# Mutating a minibinder against a Copia-like N-terminal domain protein

The target is a retrotransposon Copia-like N-terminal domain-containing protein from Pentapetalae.

Target sequence: MLTNTMASSAPVPTNLHSHASSVPLLNGTNFSEWRENVEFTLGVLDLDLALTSEKPPELNDKSTKEDKELHKLWEKSNRLSLMFMRMTISANIKSSLLQRN

Starting binder: MSPEEALPPFLEALRRGDLEGAIRTLLALLRAIVEEQRRRGGDRRRVDAKERAVREAEREAERVLPTGDSEAAFEALVAALRQLFRIMPSSQ

In silico complex, binder last:
Amino acid sequence: MLTNTMASSAPVPTNLHSHASSVPLLNGTNFSEWRENVEFTLGVLDLDLALTSEKPPELNDKSTKEDKELHKLWEKSNRLSLMFMRMTISANIKSSLLQRN
Amino acid sequence: MSPEEALPPFLEALRRGDLEGAIRTLLALLRAIVEEQRRRGGDRRRVDAKERAVREAEREAERVLPTGDSEAAFEALVAALRQLFRIMPSSQ
């Protein structure tokens, strides 16, 4: 968290892990349910910017204050939404996928 | 291939724990969705943005899969799953 969005030392919502536990874990039989719950929860947490939009253009000497603010918001959303989604994948599926080789 | 035809292979790869298969079939699903939306004449800017999202996921998989690094491949799968939300209509 010397960077913007590290999990343990910055304003990561303290309830991110508890919200992840309320989403059904992704498996091969619940894709639609999983998708709906992820989309809803990240929208409620205001972390869906990086899900619904691509990374803003690179900052440069001409970047405005608004450009810099958007970059910060997008990068926070990007990091935290990926962290959230990672937590919603079933531990059994994750273990199997990593050992398949 | 239609999105309806592309989804079951992805779900099956997930069920059997086939990481490379899950990535490849997910990419095929994403591509099928964008191609269907382009054929239906959707807003060009929106479809082009979705095309970029699919290409981003495809590039990452091409970089990662040859390495044999399963942790990197898992992260690529997660990132490709996130691209679904940019590509698919809202599920509300």

All structures and binding effects described here are computed predictions, not measurements.

## Round 1: p.Val78Leu + p.Ser91Gly

Binder Val78, in helix 4, grazes target Leu82, Met85, Arg86 and Ile89, while loop residue Ser91 rests against target Glu36. What happens when the first grows and the second shrinks?

The pair is predicted to be harmless but no improvement, so the starting design stays. Leu78 settles against target Arg86 and Ile89, while Gly91 makes no lasting contact. A gain and a loss may cancel.

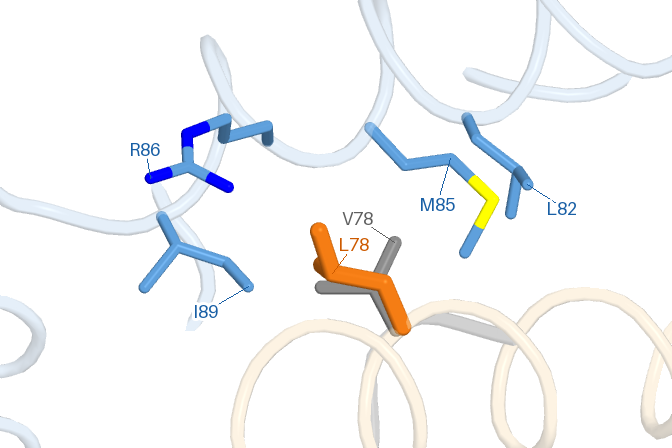
p.Val78Leu beside target Leu82, Met85, Arg86 and Ile89, with the old side chain gray, the new one orange and target residues blue. In every panel, a dashed line is a polar contact in that particular model; only those that persist from model to model count as bonds in the text.

## Round 2: p.Arg16Ser + p.Leu84Glu + p.Met88Trp

Binder Arg16 skims target Ser96, Leu84 lies against target Phe31, and Met88 against target Arg35. How do serine, glutamate and tryptophan fare in their places?

The variant ranks far worse and cannot be placed reliably on the target. A charge against Phe31's greasy ring is a plausible cause, though no mutation is tested alone.

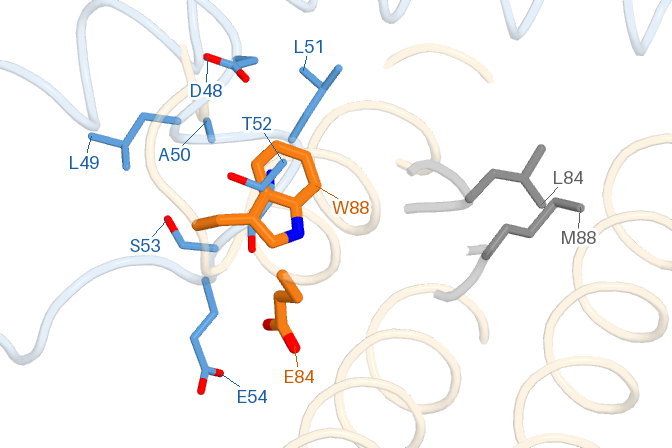
p.Met88Trp and p.Leu84Glu on the earlier design's pose, with target Asp48 through Glu54.

## Round 3: p.Gly17Lys + p.Arg52Asp + p.Leu81Lys

Binder Gly17 brushes target Ser96, Leu97 and Arg100, Arg52 forms a salt bridge with target Glu54, and Leu81 leans on target Trp34. What does changing the charge at each do?

It is predicted to weaken binding greatly, and no trustworthy complex emerges. Asp52 might repel Glu54, and Lys81 would bring charge into a hydrophobic contact.

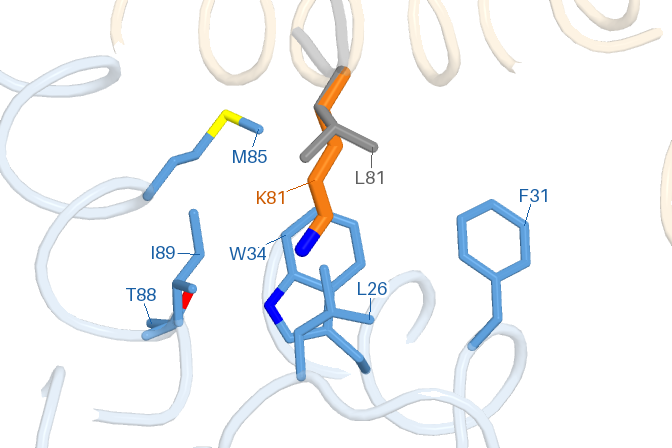
p.Leu81Lys on the earlier design's pose, with target Leu26, Phe31, Trp34, Met85 and Ile89.

## Round 4: p.Leu81Lys + p.Arg82Ala + p.Pro89Leu

Binder Leu81 touches target Trp34. Arg82 lies along target Leu51, Leu82 and Met85 and hydrogen-bonds to target Asn78, while Pro89's backbone bonds to target Arg35. How does Lys81 do with these new partners?

The combination ranks far worse, with no dependable binding mode. Lys81 is a suspect shared with round 3, but alanine is also too short for Arg82's contacts.

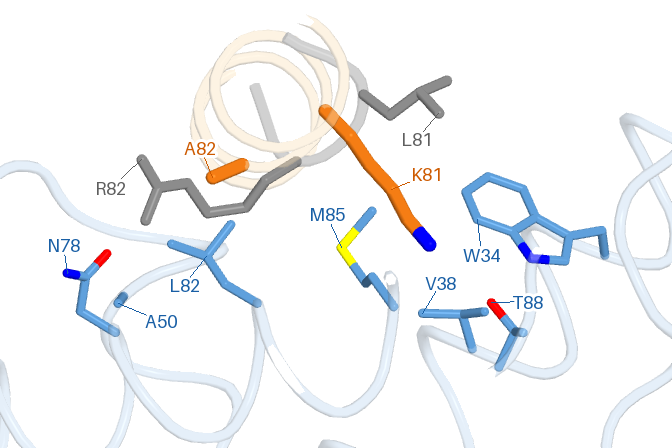
p.Leu81Lys and p.Arg82Ala on the earlier design's pose, with target Trp34, Asn78, Leu82 and Met85.

## Round 5: p.Arg52Tyr

Binder Arg52, in helix 3, pairs with target Glu54. What does an uncharged ring do there?

The mutation is predicted to weaken binding. Tyr52 finds no stable partner, and binder Ser90's hydrogen bond to target Glu39 is among the contacts lost elsewhere. The salt bridge probably earns its place.

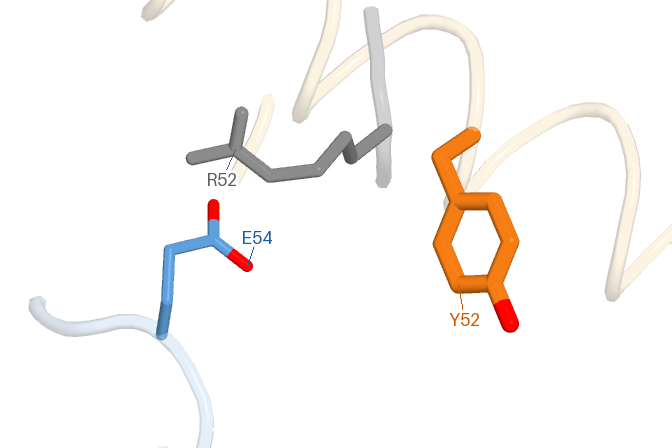
p.Arg52Tyr with target Glu54.

## Round 6: p.Arg15Tyr + p.Phe74Leu + p.Ser90Ala

Binder Arg15 grazes target Gly28, and Ser90 hydrogen-bonds to target Glu39. Phe74 spreads over target Arg86, Ile89, Lys94, Leu97 and Leu98. Where does replacing all three leave the design?

It ranks about the same and is not kept. Tyr15 still grazes Gly28, Ala90 loses the hydrogen bond, and Leu74 holds only Arg86, which binder Val78 now also presses against. The contacts do not explain why these losses cost so little.

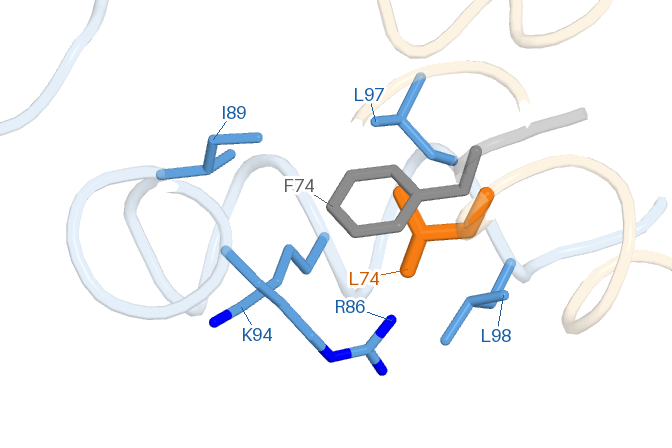
p.Phe74Leu with target Arg86, Ile89, Lys94, Leu97 and Leu98.

## Round 7: p.Leu14Arg

Binder Leu14, in helix 1, sits against target Leu26. How does arginine suit that spot?

It is predicted to be very harmful, leaving the binder's placement uncertain. This mutation stands alone, so position 14 matters, probably because a long, charged side chain disrupts the hydrophobic pairing.

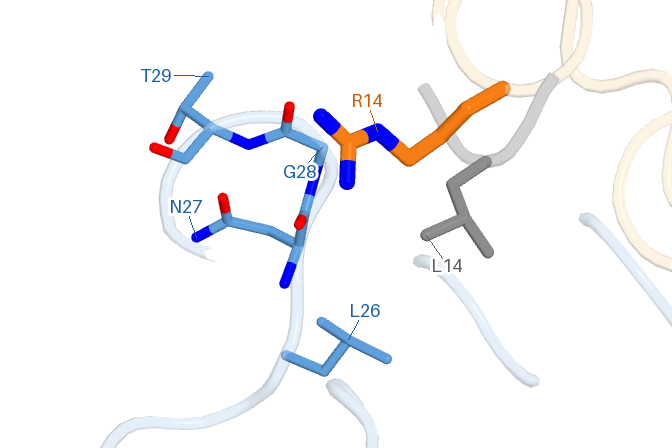
p.Leu14Arg on the earlier design's pose, with target Leu26 through Thr29.

## Round 8: p.Glu20Tyr + p.Glu75Tyr + p.Leu84Arg

Binder Glu20 and Glu75 form salt bridges with target Arg100 and Arg86 respectively, and Leu84 meets target Phe31. What follows from two tyrosines and an arginine?

The design ranks far worse, with no credible pose. Tyrosine cannot supply either salt bridge, and position 84 again carries a charge; either could be responsible.

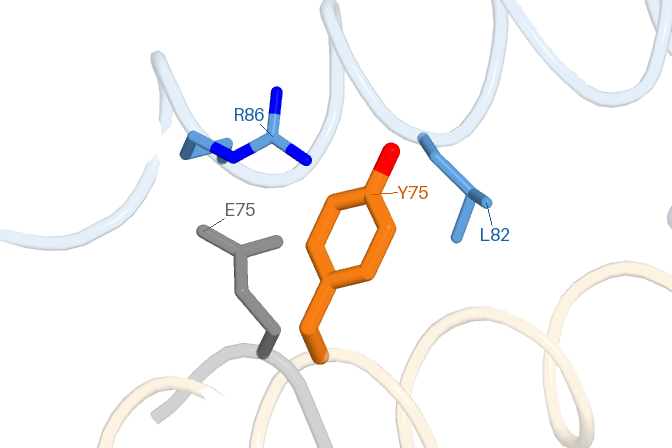
p.Glu75Tyr on the earlier design's pose, with target Leu82 and Arg86.

## Round 9: p.Glu20Asp + p.Glu75Gln + p.Arg82Asp

The same binder glutamates pair with target Arg100 and Arg86, while Arg82 reaches along target Leu51, Leu82 and Met85 to Asn78. What if the glutamates change subtly and the arginine reverses charge?

The set is predicted to weaken binding sharply, and the complex is unreliable. Asp82, short and charged beside hydrophobic residues, seems the likeliest cause, though Gln75 also gives up a charge pair.

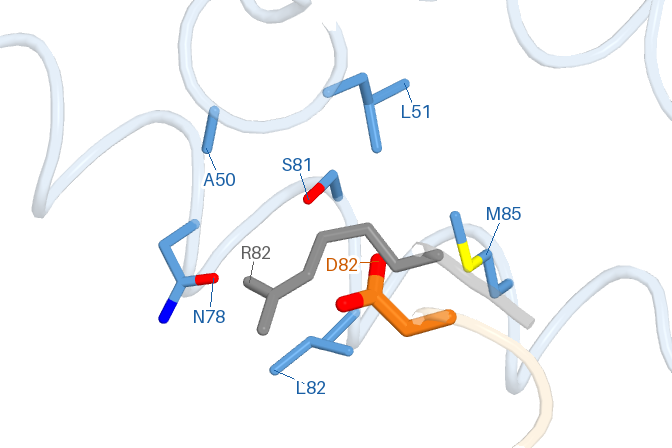
p.Arg82Asp with target Leu51, Asn78, Leu82 and Met85.

## Round 10: p.Leu14Asp + p.Leu19Phe + p.Leu77Tyr

Binder Leu14 contacts target Leu26, Leu19 rests on target Leu97, and Leu77 just reaches Leu97. How do an acid and two rings compare with these leucines?

They rank far worse, without a convincing docked structure. Asp14 fits round 7's suggestion that this position dislikes charge, although the rings might also cause crowding.

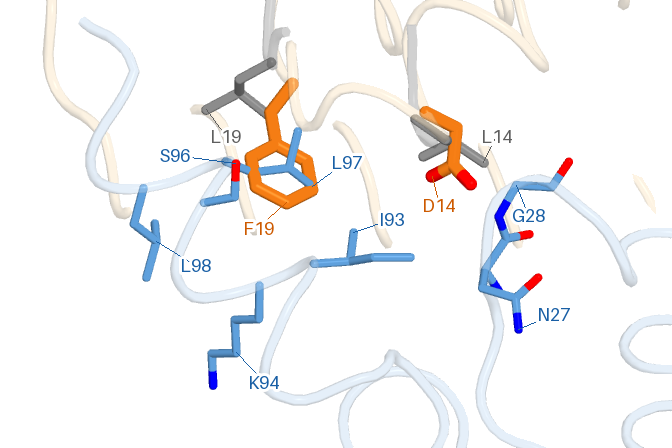
p.Leu14Asp and p.Leu19Phe on the earlier design's pose, with target Asn27, Gly28, Ile93 and Leu97.

## Round 11: p.Pro8Lys

Binder Pro8, in helix 1, has no lasting contact with the target. Does lysine there make a difference?

It is predicted to be helpful, and this becomes the best design so far. Lys8 makes no steady contact either, and binder Asp18's salt bridge to target Arg100 is among those lost, so the interface does not explain the gain. Removing a proline may steady the helix.

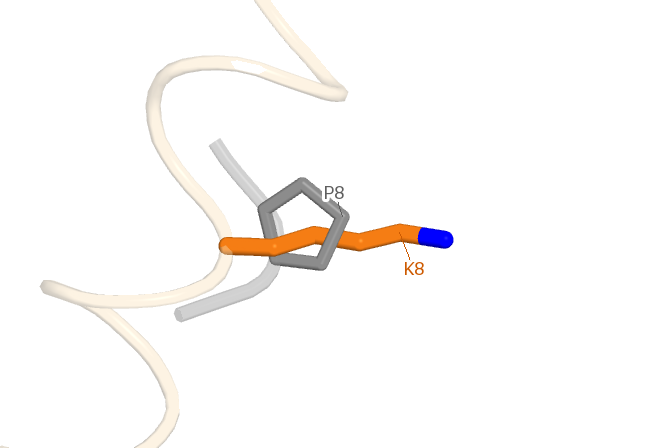
p.Pro8Lys, with no target residue close enough to draw.

## Round 12: p.Pro66Ala

Binder Pro66, in helix 3, also stays clear of the target. What does replacing this proline do?

The variant ranks level with the Lys8 design and is set aside. Ala66 remains out of contact, although binder Ala49 now meets target Glu54. Removing prolines is apparently no general recipe.

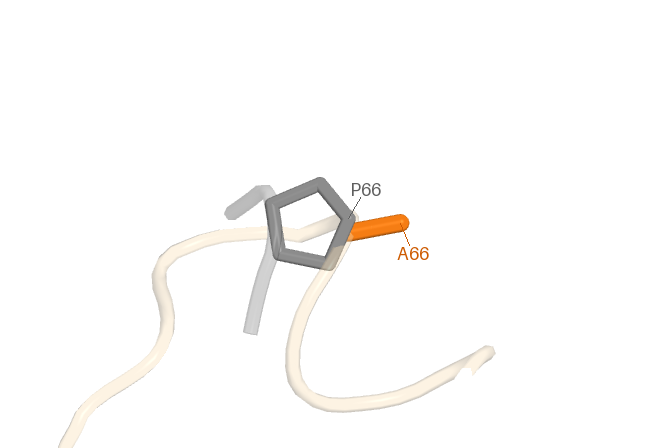
p.Pro66Ala, with no target residue near enough to show.

## Round 13: p.Lys50Asn + p.Arg82Phe + p.Phe85Glu

Binder Lys50 brushes target Glu54, and Arg82 adds hydrogen bonds with target Asn78 and Ser81 to its hydrophobic contacts. Phe85 nestles among target Trp34, Arg35, Val38, Glu39, Leu51 and Met85. How does this reshuffling of rings and charges fare?

It is predicted to be harmful. Asn50 loses touch, and Phe82 keeps the packing but not the hydrogen bonds. Glu85 gains a salt bridge to Arg35, yet abandons Trp34, Val38 and Met85 and sits near the like-charged Glu39, probably a poor exchange.

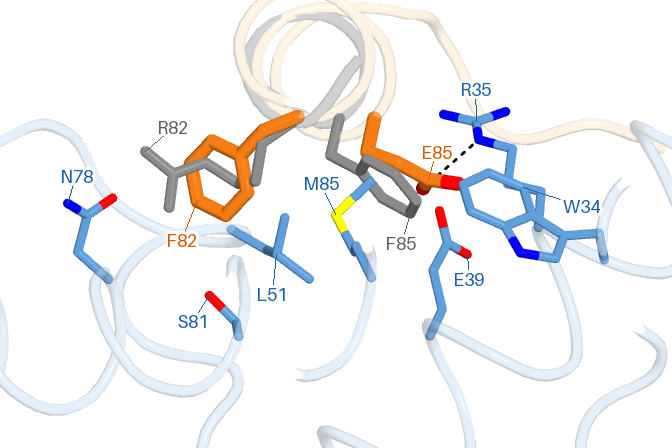
p.Phe85Glu and p.Arg82Phe with target Trp34, Arg35, Glu39, Leu51, Asn78 and Met85.

## Round 14: p.Val78Gln

Binder Val78 now presses against target Arg86. What does a polar side chain do here?

It ranks far worse. Gln78 still touches Arg86, but nearby contacts rearrange, with binder Arg82 losing target Met85 and Phe74 losing target Lys94. Since leucine was tolerated in round 1, polarity beside a largely hydrophobic patch is a likelier problem than size.

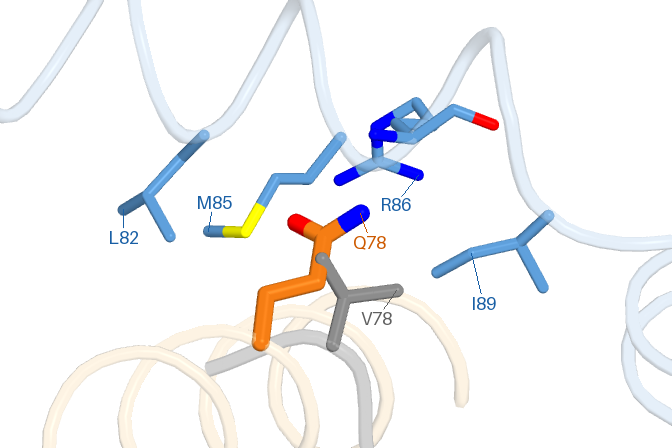
p.Val78Gln with target Leu82, Met85, Arg86 and Ile89.

## Round 15: p.Ser70Leu + p.Leu77Gln

In helix 4, binder Ser70 touches target Leu98 and Leu77 skims target Leu97. What if the polar and hydrophobic characters trade places?

The swap is predicted to weaken binding severely, and no pose can be trusted. Such light contacts explain little; Leu77 may support the binder's own fold, or Leu70 may be too bulky.

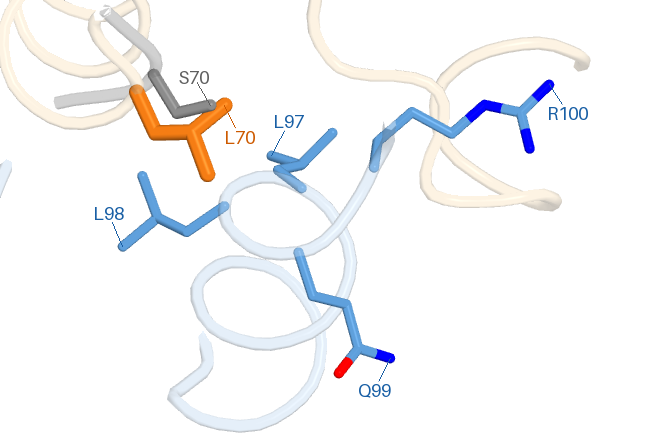
p.Ser70Leu on the earlier design's pose, with target Leu97 through Arg100.

## Round 16: p.Arg15Gln + p.Leu29Phe

Binder Arg15 now hydrogen-bonds to the backbone of target Gly28, while Leu29, in helix 2, has no steady target contact. How do glutamine and phenylalanine compare?

The pair is predicted to strengthen binding and joins Lys8 in the best design so far. Gln15 lightly touches target Gly28 and Ile93, and Phe29 stays off the interface. Binder Pro3 and Glu4 now reach target Phe31, and Leu14 reaches Ile93. Helix 1 may be better seated, but neither mutation can be credited alone.

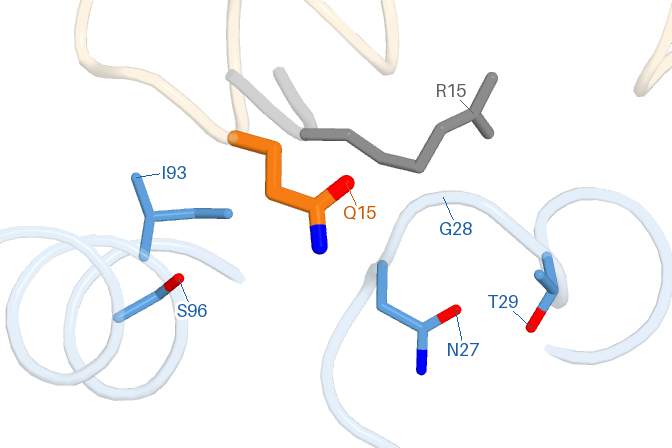
p.Arg15Gln with target Asn27, Gly28, Thr29, Ile93 and Ser96.

## Round 17: p.Ile33Leu + p.Glu75Asp + p.Arg82Lys

Binder Ile33 lies off the interface, Glu75 pairs with target Arg86, and Arg82 spans target Leu51, Leu82, Met85 and Asn78. What comes of replacing each with a close relative?

The result ranks better, and all three are carried forward. Leu33 stays out of contact, Asp75 keeps the salt bridge, and Lys82 retains arginine's contacts while adding a hydrogen bond to target Ala50's backbone. Binder Val78 also gains target Leu82. Preserving the chemistry while adjusting its reach may improve the fit, though individual contributions are unknown.

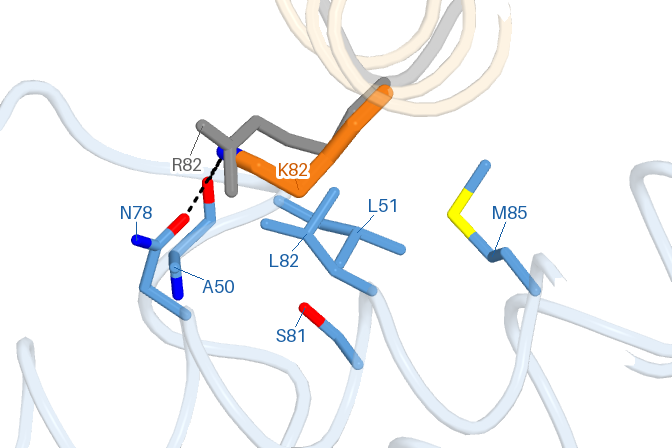
p.Arg82Lys with target Ala50, Leu51, Asn78, Leu82 and Met85.

## Round 18: p.Leu26Phe + p.Leu84Tyr

Binder Leu26, in helix 2, makes no lasting target contact, and Leu84 lies against target Phe31. What do aromatic rings bring?

They are predicted to be very harmful. Phe26 reaches target Leu26 and Ile89, and Tyr84 still meets Phe31, but the binder shifts and its Glu4 loses target Phe31 and Ser32. The added bulk probably unseats helix 1.

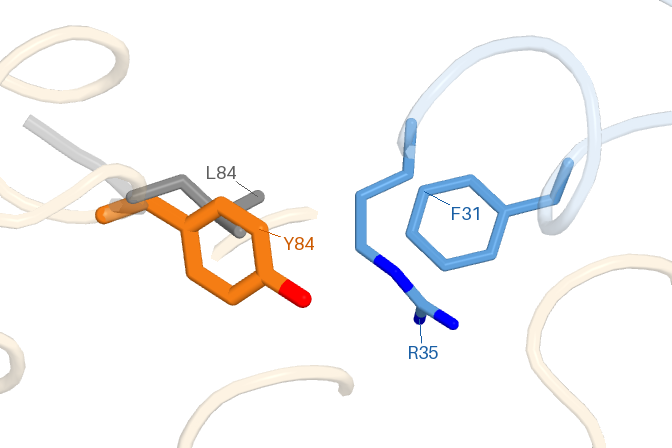
p.Leu84Tyr with target Phe31 and Arg35.

## What this target wants from a binder

The best design overall comes from round 17 and carries p.Pro8Lys + p.Arg15Gln + p.Leu29Phe + p.Ile33Leu + p.Glu75Asp + p.Arg82Lys. It ranks far better than the start, with a confidently predicted interface.

Final binder: MSPEEALKPFLEALQRGDLEGAIRTLLAFLRALVEEQRRRGGDRRRVDAKERAVREAEREAERVLPTGDSEAAFDALVAALKQLFRIMPSSQ

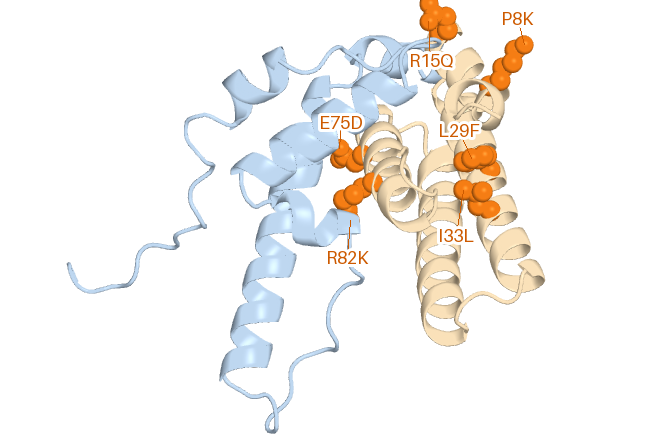
The final complex, with the target pale blue, the binder pale orange and the changed side chains as orange spheres.

The predictions favor a hydrophobic face built from binder helices 1 and 4. Leu7, Leu11 and Leu84 cover target Phe31, Leu14 meets target Leu26, and Leu81 and Phe85 meet target Trp34. Binder position 78 suits valine or leucine. Phe74 makes broad contacts, though a variant with leucine there held its rank.

Around that face, they favor matched charges: binder Arg52 opposite target Glu54, and an acid at 75 opposite target Arg86. Position 82 appears to suit lysine or arginine, long enough to lie along hydrophobic residues and still bond to target Asn78. Off the interface, lysine ranks better than proline at binder position 8.

The clearest things to avoid, each predicted to be harmful alone, are arginine at binder position 14, glutamine at 78 and tyrosine at 52. Combined mutations also argue, less directly, against charges at 81, 84 and 85, short side chains at 82, and extra bulk at 26 and 84 together.